Helix-Contact Edits in a Minibinder Against a DUF1858 Domain-Containing Protein

The surface considered here belongs to a DUF1858 domain-containing protein from Mycoplasmatota. It is mostly helical, with a greasy centre of leucine, isoleucine and valine, bordered by lysines, acidic residues and a few loop positions. The binder is a 74-residue minibinder that covers this surface with two helices. Structures and binding outcomes alike are computed, not measured, so every effect on binding described below is a prediction from modelled complexes.

Target sequence: MTNISIHTSLAELIKTYPEIKEILLSLGYEKIESPLILKTVGRLMTLNKFSELNDISMEHLKNVFARHGFTLT
Starting binder sequence: EEELSEGEEERRARLRRRLRRLVAKLEAGFSVLNVLDEAVREGDGAAEEALRRQFRRIRELIRAIEAVDDRLNQ

Backbone model:
């Protein structure tokens, strides 16, 4: 089980753990596939903000990430 | 690598300038969001509506950035 912060940018998370991109795709965020979006929005976006902006409860987000071996802190 | 005409190079340059402006606004928008989030956590109930408005603004900025990206991929 790997701990990741909900305050770390998506770009940094994906650089460290590339499979997080696949998790975000499974949650419906298809724009993460765009290198330009990852470099711009992804640099500024975090999981806690992603949850609010995409109307995904933090509980649901935690459960999805846990299935992939990540503990959100 | 695709070769681009002078007209297409100018179009892409305009889109990239728009992108830079939107990204700067997004970064500033998140800074305001963080201030409002802290105010709400400290018990300033008046900041709750401002925080909701700031999330809406950020959502709009992200959509605009995504639209620029879509146009750059055409």
């Amino acid at each position: 089980m790997t701990n990741i912060s909900i305050h770390t940018s998506l770009a940094e998370l994906i650089k460290t753990y590339p499979e997080i991109k696949e998790i975000l795709l499974s949650l419906g965020y298809e724009k993460i596939e765009s290198p330009l979006i990852l470099k711009t929005v992804g640099r500024l976006m975090t999981l806690n903000k992603f949850s609010e902006l995409n109307d995904i409860s933090m509980e649901h987000l935690k459960n999805v990430f846990a299935r992939h071996g990540f503990t959100l802190t | 690598e695709e070769e681009l005409s002078e007209g297409e190079e100018e179009r892409r340059a305009r889109l990239r300038r728009r992108l830079r402006r939107l990204v700067a606004k997004l970064e500033a928008g998140f800074s305001v969001l963080n201030v409002l989030d802290e105010a709400v956590r400290e018990g300033d109930g008046a900041a709750e509506e401002a925080l909701r408005r700031q999330f809406r603004r950020i959502r709009e900025l992200i959509r605009a950035i995504e639209a620029v990206d879509d146009r750059l991929n055409q």

In the starting design, binder residues Leu19, Val23, Leu26 and Phe30 of helix 1 line the target's Leu36, Thr40, Val41 and Leu44, and Phe30 reaches on to Met45, Lys49 and Leu53. Helix 2 adds Phe55 and Ile58 near the target's Leu53, Ile62 and Ile65 on its Val41, and acidic residues near its Lys31. Each design below edits the baseline, which is the starting design until another is predicted to bind better and takes its place.

1. The first design carries L26E. Leu26, in helix 1 of the binder, packs against the target's Val41 and Leu44. The target is predicted to associate far less readily with this variant than with the baseline, which stays unchanged. Glu26 still lies against the same two residues, so the likely problem is its charge, which is poorly suited to a hydrophobic contact.

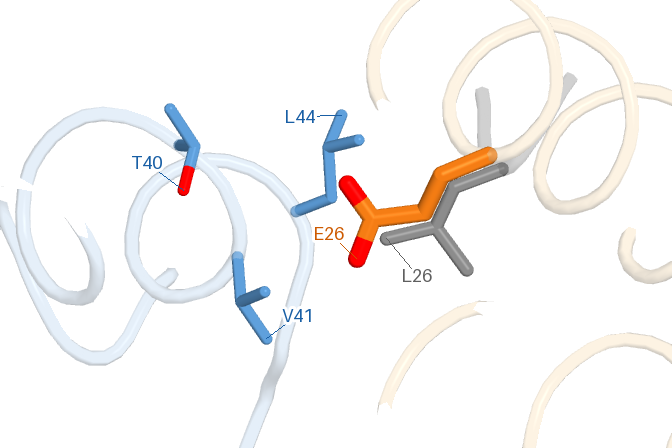
Close-up of L26E, with the old side chain in gray, the new one in orange and the target's Thr40, Val41 and Leu44 in blue. In every panel, a dashed line is a polar contact in that particular model; the text follows the consensus of the predictions, so the two can differ.

2. This design combines L33F/R59K. In the baseline, Leu33 of helix 1 packs on the target's Lys49, and Arg59 of helix 2 hydrogen-bonds to the backbone of its Leu53. Taken together, the edits are expected to make binding much weaker than the baseline's, and they are dropped. Phe33 still touches Lys49, but Lys59 only packs on Leu53. The missing hydrogen bond may contribute, though the design cannot separate the two edits.

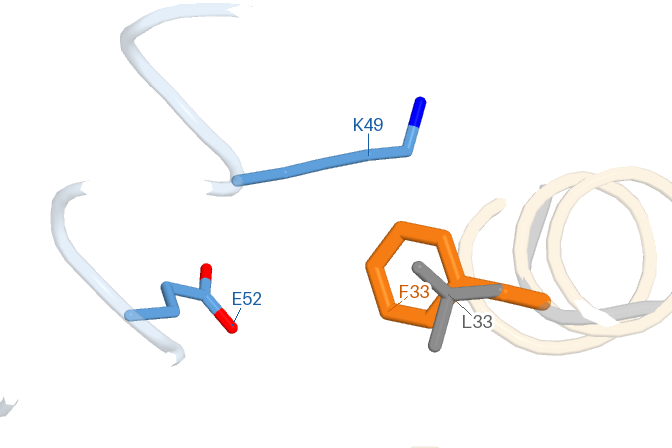
Close-up of L33F beside the target's Lys49 and Glu52.

3. Here the edit is R16Y, in the first half of helix 1. Arg16 makes no steady contact with the target. After the edit, the binder is predicted to hold on to the target more tightly than the baseline does, and R16Y is carried forward. Tyr16 makes no steady contact in this model either, so the contacts do not explain the gain.

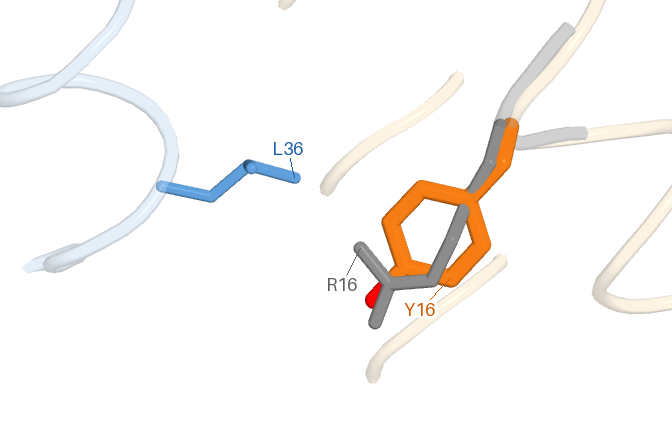
Close-up of R16Y near the target's Leu36.

4. The edit is D70E, towards the end of helix 2. Asp70 forms a salt bridge with the target's Lys31. The predicted effect on binding, relative to the baseline, is essentially nothing, and the baseline stays. Glu70 keeps the negative charge but has no steady contact with the target, which suggests that this salt bridge contributes little.

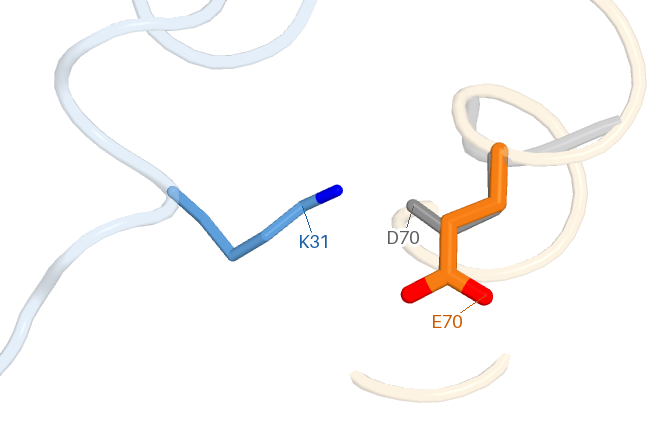
Close-up of D70E near the target's Lys31.

5. Two neighbours in helix 2 change together in I65L/E66L. Ile65 packs on the target's Val41, and Glu66 on its Lys31. The variant is predicted to be a much weaker binder than the baseline and is not kept. Leu65 still meets Val41, and Leu66 touches both Lys31 and Ile37, but the binder's Leu26 loses its contact with Val41. Replacing a negative charge beside a lysine may also cost something; the two edits remain unseparated.

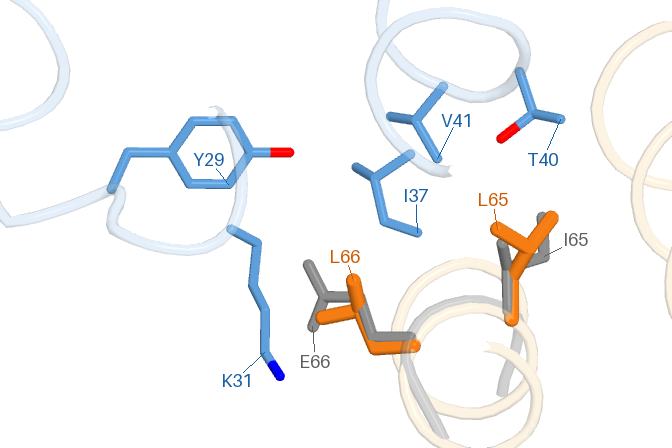
Close-up of I65L/E66L with the target's Tyr29, Lys31, Ile37, Thr40 and Val41.

6. This design carries F55L/E66Y, both in helix 2. Phe55 packs on the target's Glu52 and Leu53, and Glu66 on its Lys31. The target is predicted to associate more readily with this variant than with the baseline, so both edits are carried forward. Leu55 keeps the contacts of Phe55. Tyr66 packs on Lys31 and Ile37 and hydrogen-bonds to Tyr29, while Tyr16 now reaches Leu36. Against these gains, Ile62 loses Val41 and Asp69 loses Leu36. A tyrosine can plausibly serve both polar and greasy neighbours, but neither edit can be credited alone.

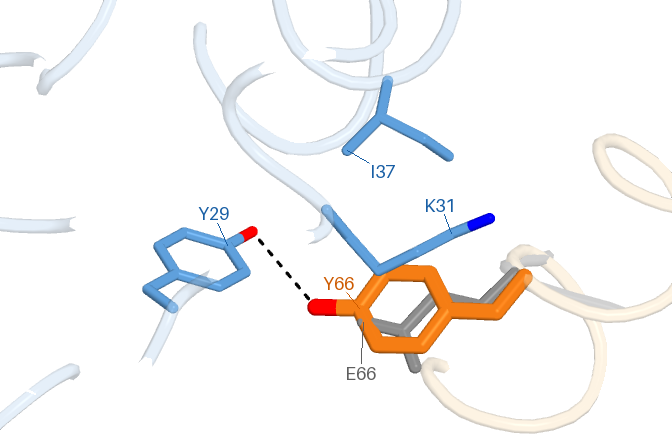
Close-up of E66Y with the target's Tyr29, Lys31 and Ile37.

7. The edits are I62F/D69Y. In the new baseline, Ile62 only grazes the target's Met45 and Leu53, whereas Asp69 forms a salt bridge with Lys31, hydrogen-bonds to Ser34 and packs on Ile37. Together, the edits are expected to leave the binder gripping the target far less tightly than the baseline, which stays. Phe62 gains firmer contacts with Val41, Met45 and Leu53, and Tyr69 keeps a hydrogen bond to Ser34 but loses the salt bridge. Val23 also loses Thr40. Two bulky rings are probably hard to fit here, though which one matters more is unclear.

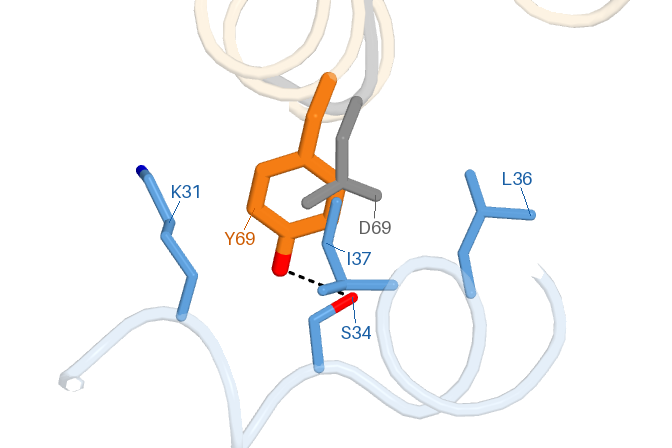
Close-up of D69Y with the target's Lys31, Ser34, Leu36 and Ile37.

8. Helix 1 carries both edits of E27H/L33M. Glu27 packs on the target's Leu44, and Leu33 on its Lys49. After these edits, the binder is predicted to hold on to the target about as tightly as the baseline does, and they are not adopted. His27 keeps the Leu44 contact, and Met33 touches Glu52 as well as Lys49. Methionine is close to leucine in size and polarity, which probably explains why it is tolerated.

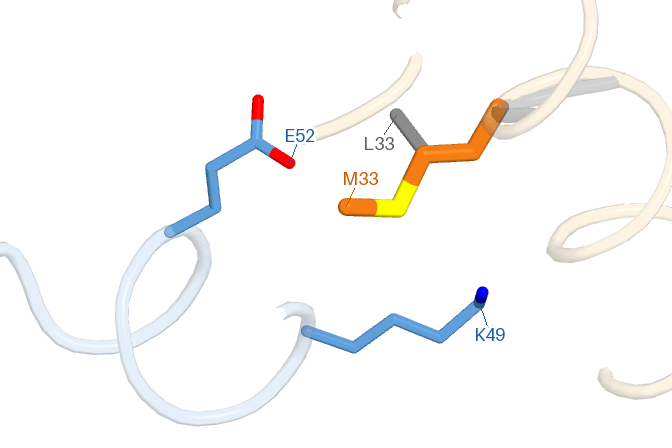
Close-up of L33M beside the target's Lys49 and Glu52.

9. Helix 2 now changes by Y66L/D69Y. Tyr66 hydrogen-bonds to the target's Tyr29 and packs on Lys31 and Ile37; Asp69 bonds to Lys31 and Ser34 and packs on Ile37. The predicted effect on binding, relative to the baseline, is a large reduction, and the baseline stands. Leu66 keeps only the packing, and Tyr69 merely packs on Ser34 and Leu36. Contacts made by Tyr16, Leu33 and Arg59 also thin out. The lost polar contacts and the bulk at position 69 may both contribute.

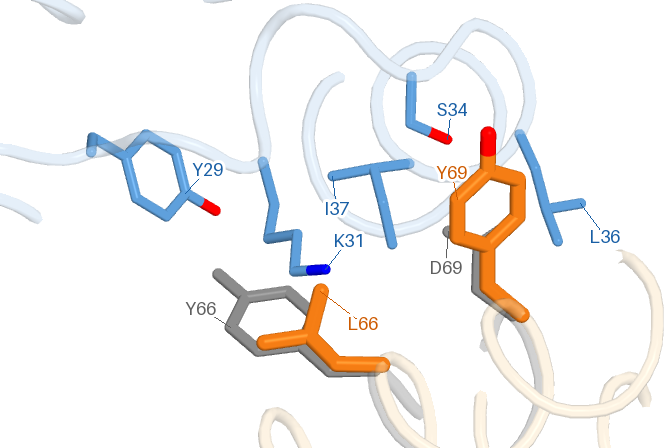
Close-up of Y66L/D69Y with the target's Tyr29, Lys31, Ser34, Leu36 and Ile37.

10. The edits are D69S/L72Y. Asp69 makes the polar contacts just described, and Leu72, near the end of the chain, only brushes the target's Leu36. The variant is predicted to be no different from the baseline in binding, and the baseline stays. Ser69 retains only the Ile37 contact, while Tyr72 packs properly on Leu36. The larger side chain at 72 may offset what is lost at 69.

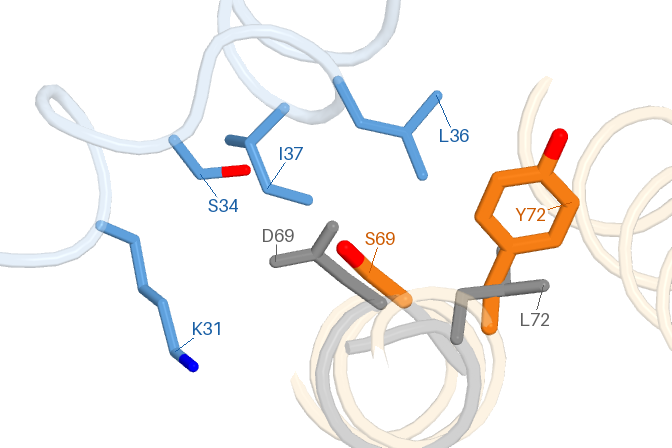
Close-up of D69S/L72Y with the target's Lys31, Ser34, Leu36 and Ile37.

11. This design carries N34K/L55F. Asn34, late in helix 1, hydrogen-bonds to the target's Lys49, and Leu55 packs on Glu52 and Leu53. The target is predicted to associate less readily with this variant than with the baseline, which is retained. Lys34 has no steady contact, and Phe55 covers the same pair as Leu55. Phe30 loses Met45 and Leu33 loses Lys49. A lysine placed near the target's own Lys49 is probably unfavourable, but a share of the loss could come from Phe55.

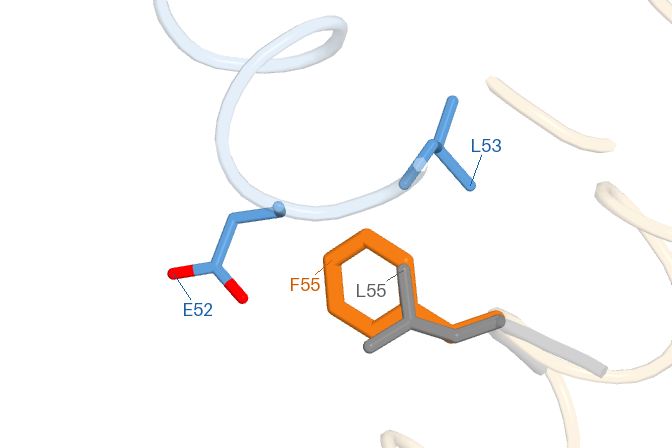
Close-up of L55F with the target's Glu52 and Leu53.

12. The single edit is E27R, in helix 1, where Glu27 packs on the target's Leu44. Taken alone, it is expected to leave the binder holding the target as tightly as the baseline, which is kept. Arg27 still packs on Leu44, so the sign of the charge appears to matter little here.

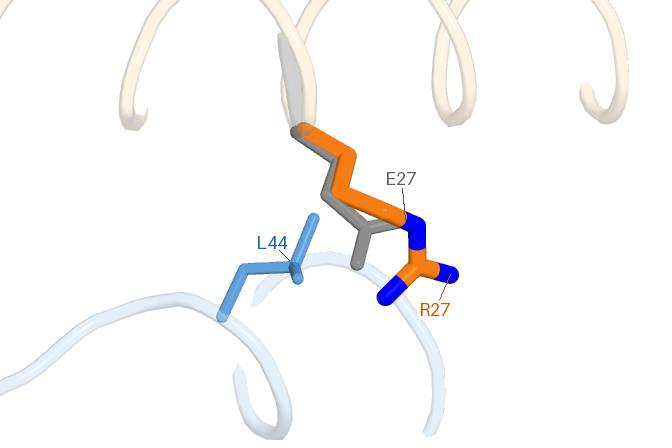
Close-up of E27R beside the target's Leu44.

13. One edit falls in each helix with F30L/I62M. Phe30 packs on the target's Leu44, Met45, Lys49 and Leu53; Ile62 lightly touches Met45 and Leu53. After the edits, the binder is predicted to hold on about as tightly as the baseline does, and the baseline remains. Leu30 keeps Leu44 and Lys49 only, while Met62 packs on Met45. Both positions stay hydrophobic, which probably limits the cost.

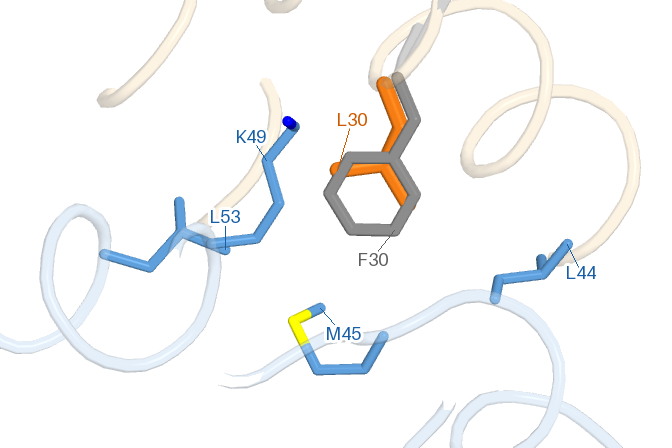
Close-up of F30L with the target's Leu44, Met45, Lys49 and Leu53.

14. The edits are L33E/R59D. Leu33 packs on the target's Lys49. Arg59 hydrogen-bonds to the backbone of Glu52 and Leu53, packs on Leu53 and forms a salt bridge with Asp55. Relative to the baseline, the edits are predicted to reduce binding greatly, and they are rejected. The model gives no reliable placement for this variant, so its contacts cannot be read. Asp59 would put a negative charge where Arg59 met an acidic residue, a likely source of repulsion.

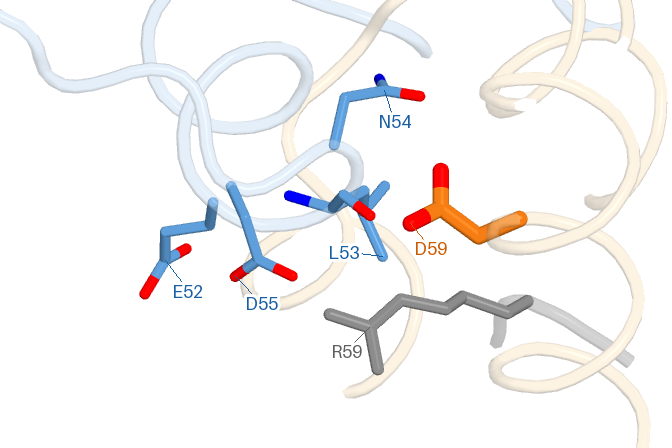
Close-up of R59D, laid onto the pose of the earlier design, with the target's Glu52, Leu53, Asn54 and Asp55.

15. Here L26K/D70N changes both helices. Leu26 packs on the target's Val41 and Leu44, and Asp70 forms a salt bridge with Lys31. The variant is predicted to be a far weaker binder than the baseline, which stays. Again the binding pose is too uncertain to interpret contacts. A charged lysine in place of Leu26 is the likelier culprit, since it suits a greasy contact poorly, but D70N is not tested alone.

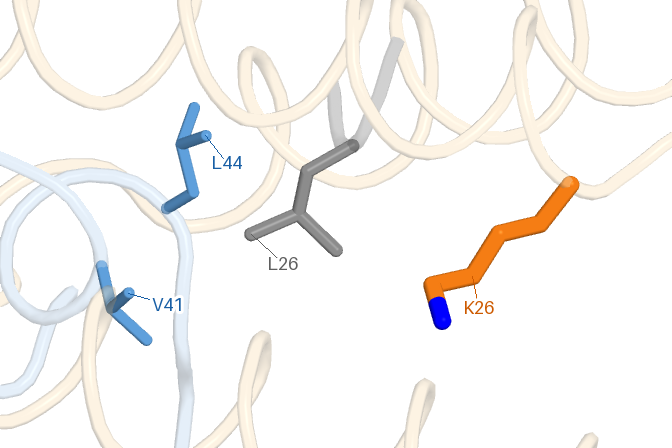
Close-up of L26K, laid onto the pose of the earlier design, with the target's Val41 and Leu44.

16. Helix 1 takes both edits of Y16F/L26V. Tyr16 packs on the target's Leu36, and Leu26 on Val41 and Leu44. The target is predicted to associate as readily with this variant as with the baseline, which is unchanged. Phe16 keeps its contact, and Val26 keeps Leu44 but not Val41. Both replacements remain hydrophobic, which probably accounts for the tolerance.

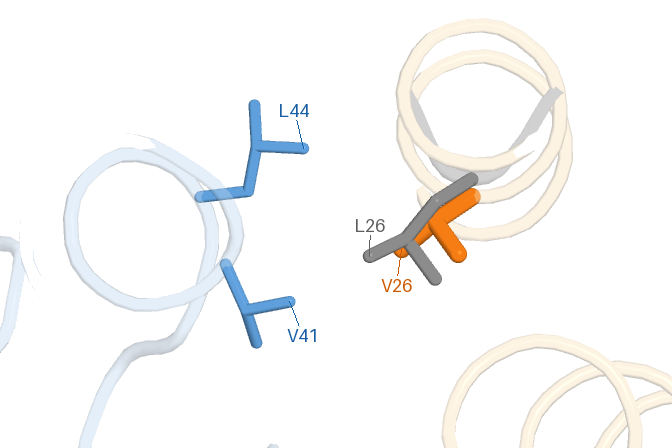
Close-up of L26V with the target's Val41 and Leu44.

17. The edits are E27R/Y66E. Glu27 packs on the target's Leu44; Tyr66 hydrogen-bonds to Tyr29 and packs on Lys31 and Ile37. Together, they are expected to bind the target as tightly as the baseline, and they are not carried forward. Arg27 holds its contact, while Glu66 touches only Lys31, whose opposite charge may partly compensate. Elsewhere, Leu19 gains Thr40 and Ile62 gains Val41, but Asp69 loses its salt bridge.

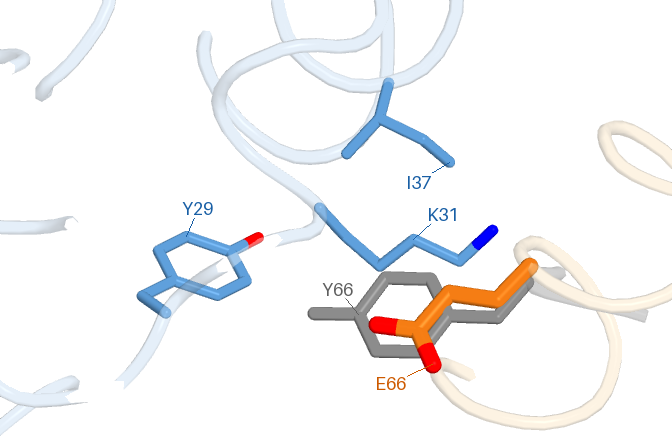
Close-up of Y66E with the target's Tyr29, Lys31 and Ile37.

The best design overall is therefore the starting binder with R16Y/F55L/E66Y, predicted to bind better than the start.

Final binder sequence: EEELSEGEEERRARLYRRLRRLVAKLEAGFSVLNVLDEAVREGDGAAEEALRRQLRRIRELIRAIYAVDDRLNQ

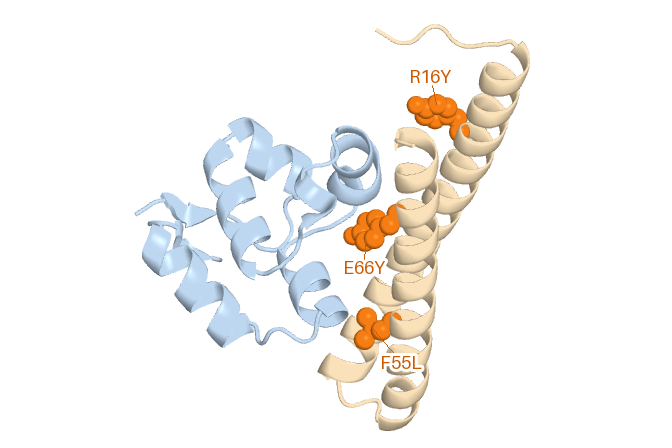
The whole final complex, with the target in pale blue, the binder in pale orange and the side chains that differ from the start as orange spheres.

What this target appears to want is, first, a hydrophobic residue at binder position 26, facing its Val41 and Leu44. The predictions favor leucine, accept valine alongside Y16F, and turn sharply against glutamate; lysine fares as badly, though alongside D70N. Position 30 also suits a hydrophobic side chain, with leucine tolerated in company with I62M. Position 16 favors tyrosine over arginine, for reasons the contacts leave open, and phenylalanine seems to serve as well.

Near the target's Lys49, Leu33 or methionine looks acceptable, while Phe33 and Glu33 appear only in designs that fail badly in prediction. Both also change Arg59, so keeping that arginine, with its contacts to Glu52, Leu53 and Asp55, is prudent rather than proven. Leucine at 55 belongs to the best design, but its own contribution is unresolved.

Around Lys31, exact polar contacts seem less critical: D70E is neutral, and Tyr66 can become glutamate alongside E27R without a predicted loss. Leucine at 66 is best avoided, as is tyrosine at 69, since each appears only in much weaker designs, always with another edit. Serine at 69 is tolerated beside L72Y. Position 27 is permissive, accepting glutamate, arginine and probably histidine, which makes it a reasonable place to adjust other properties of the binder.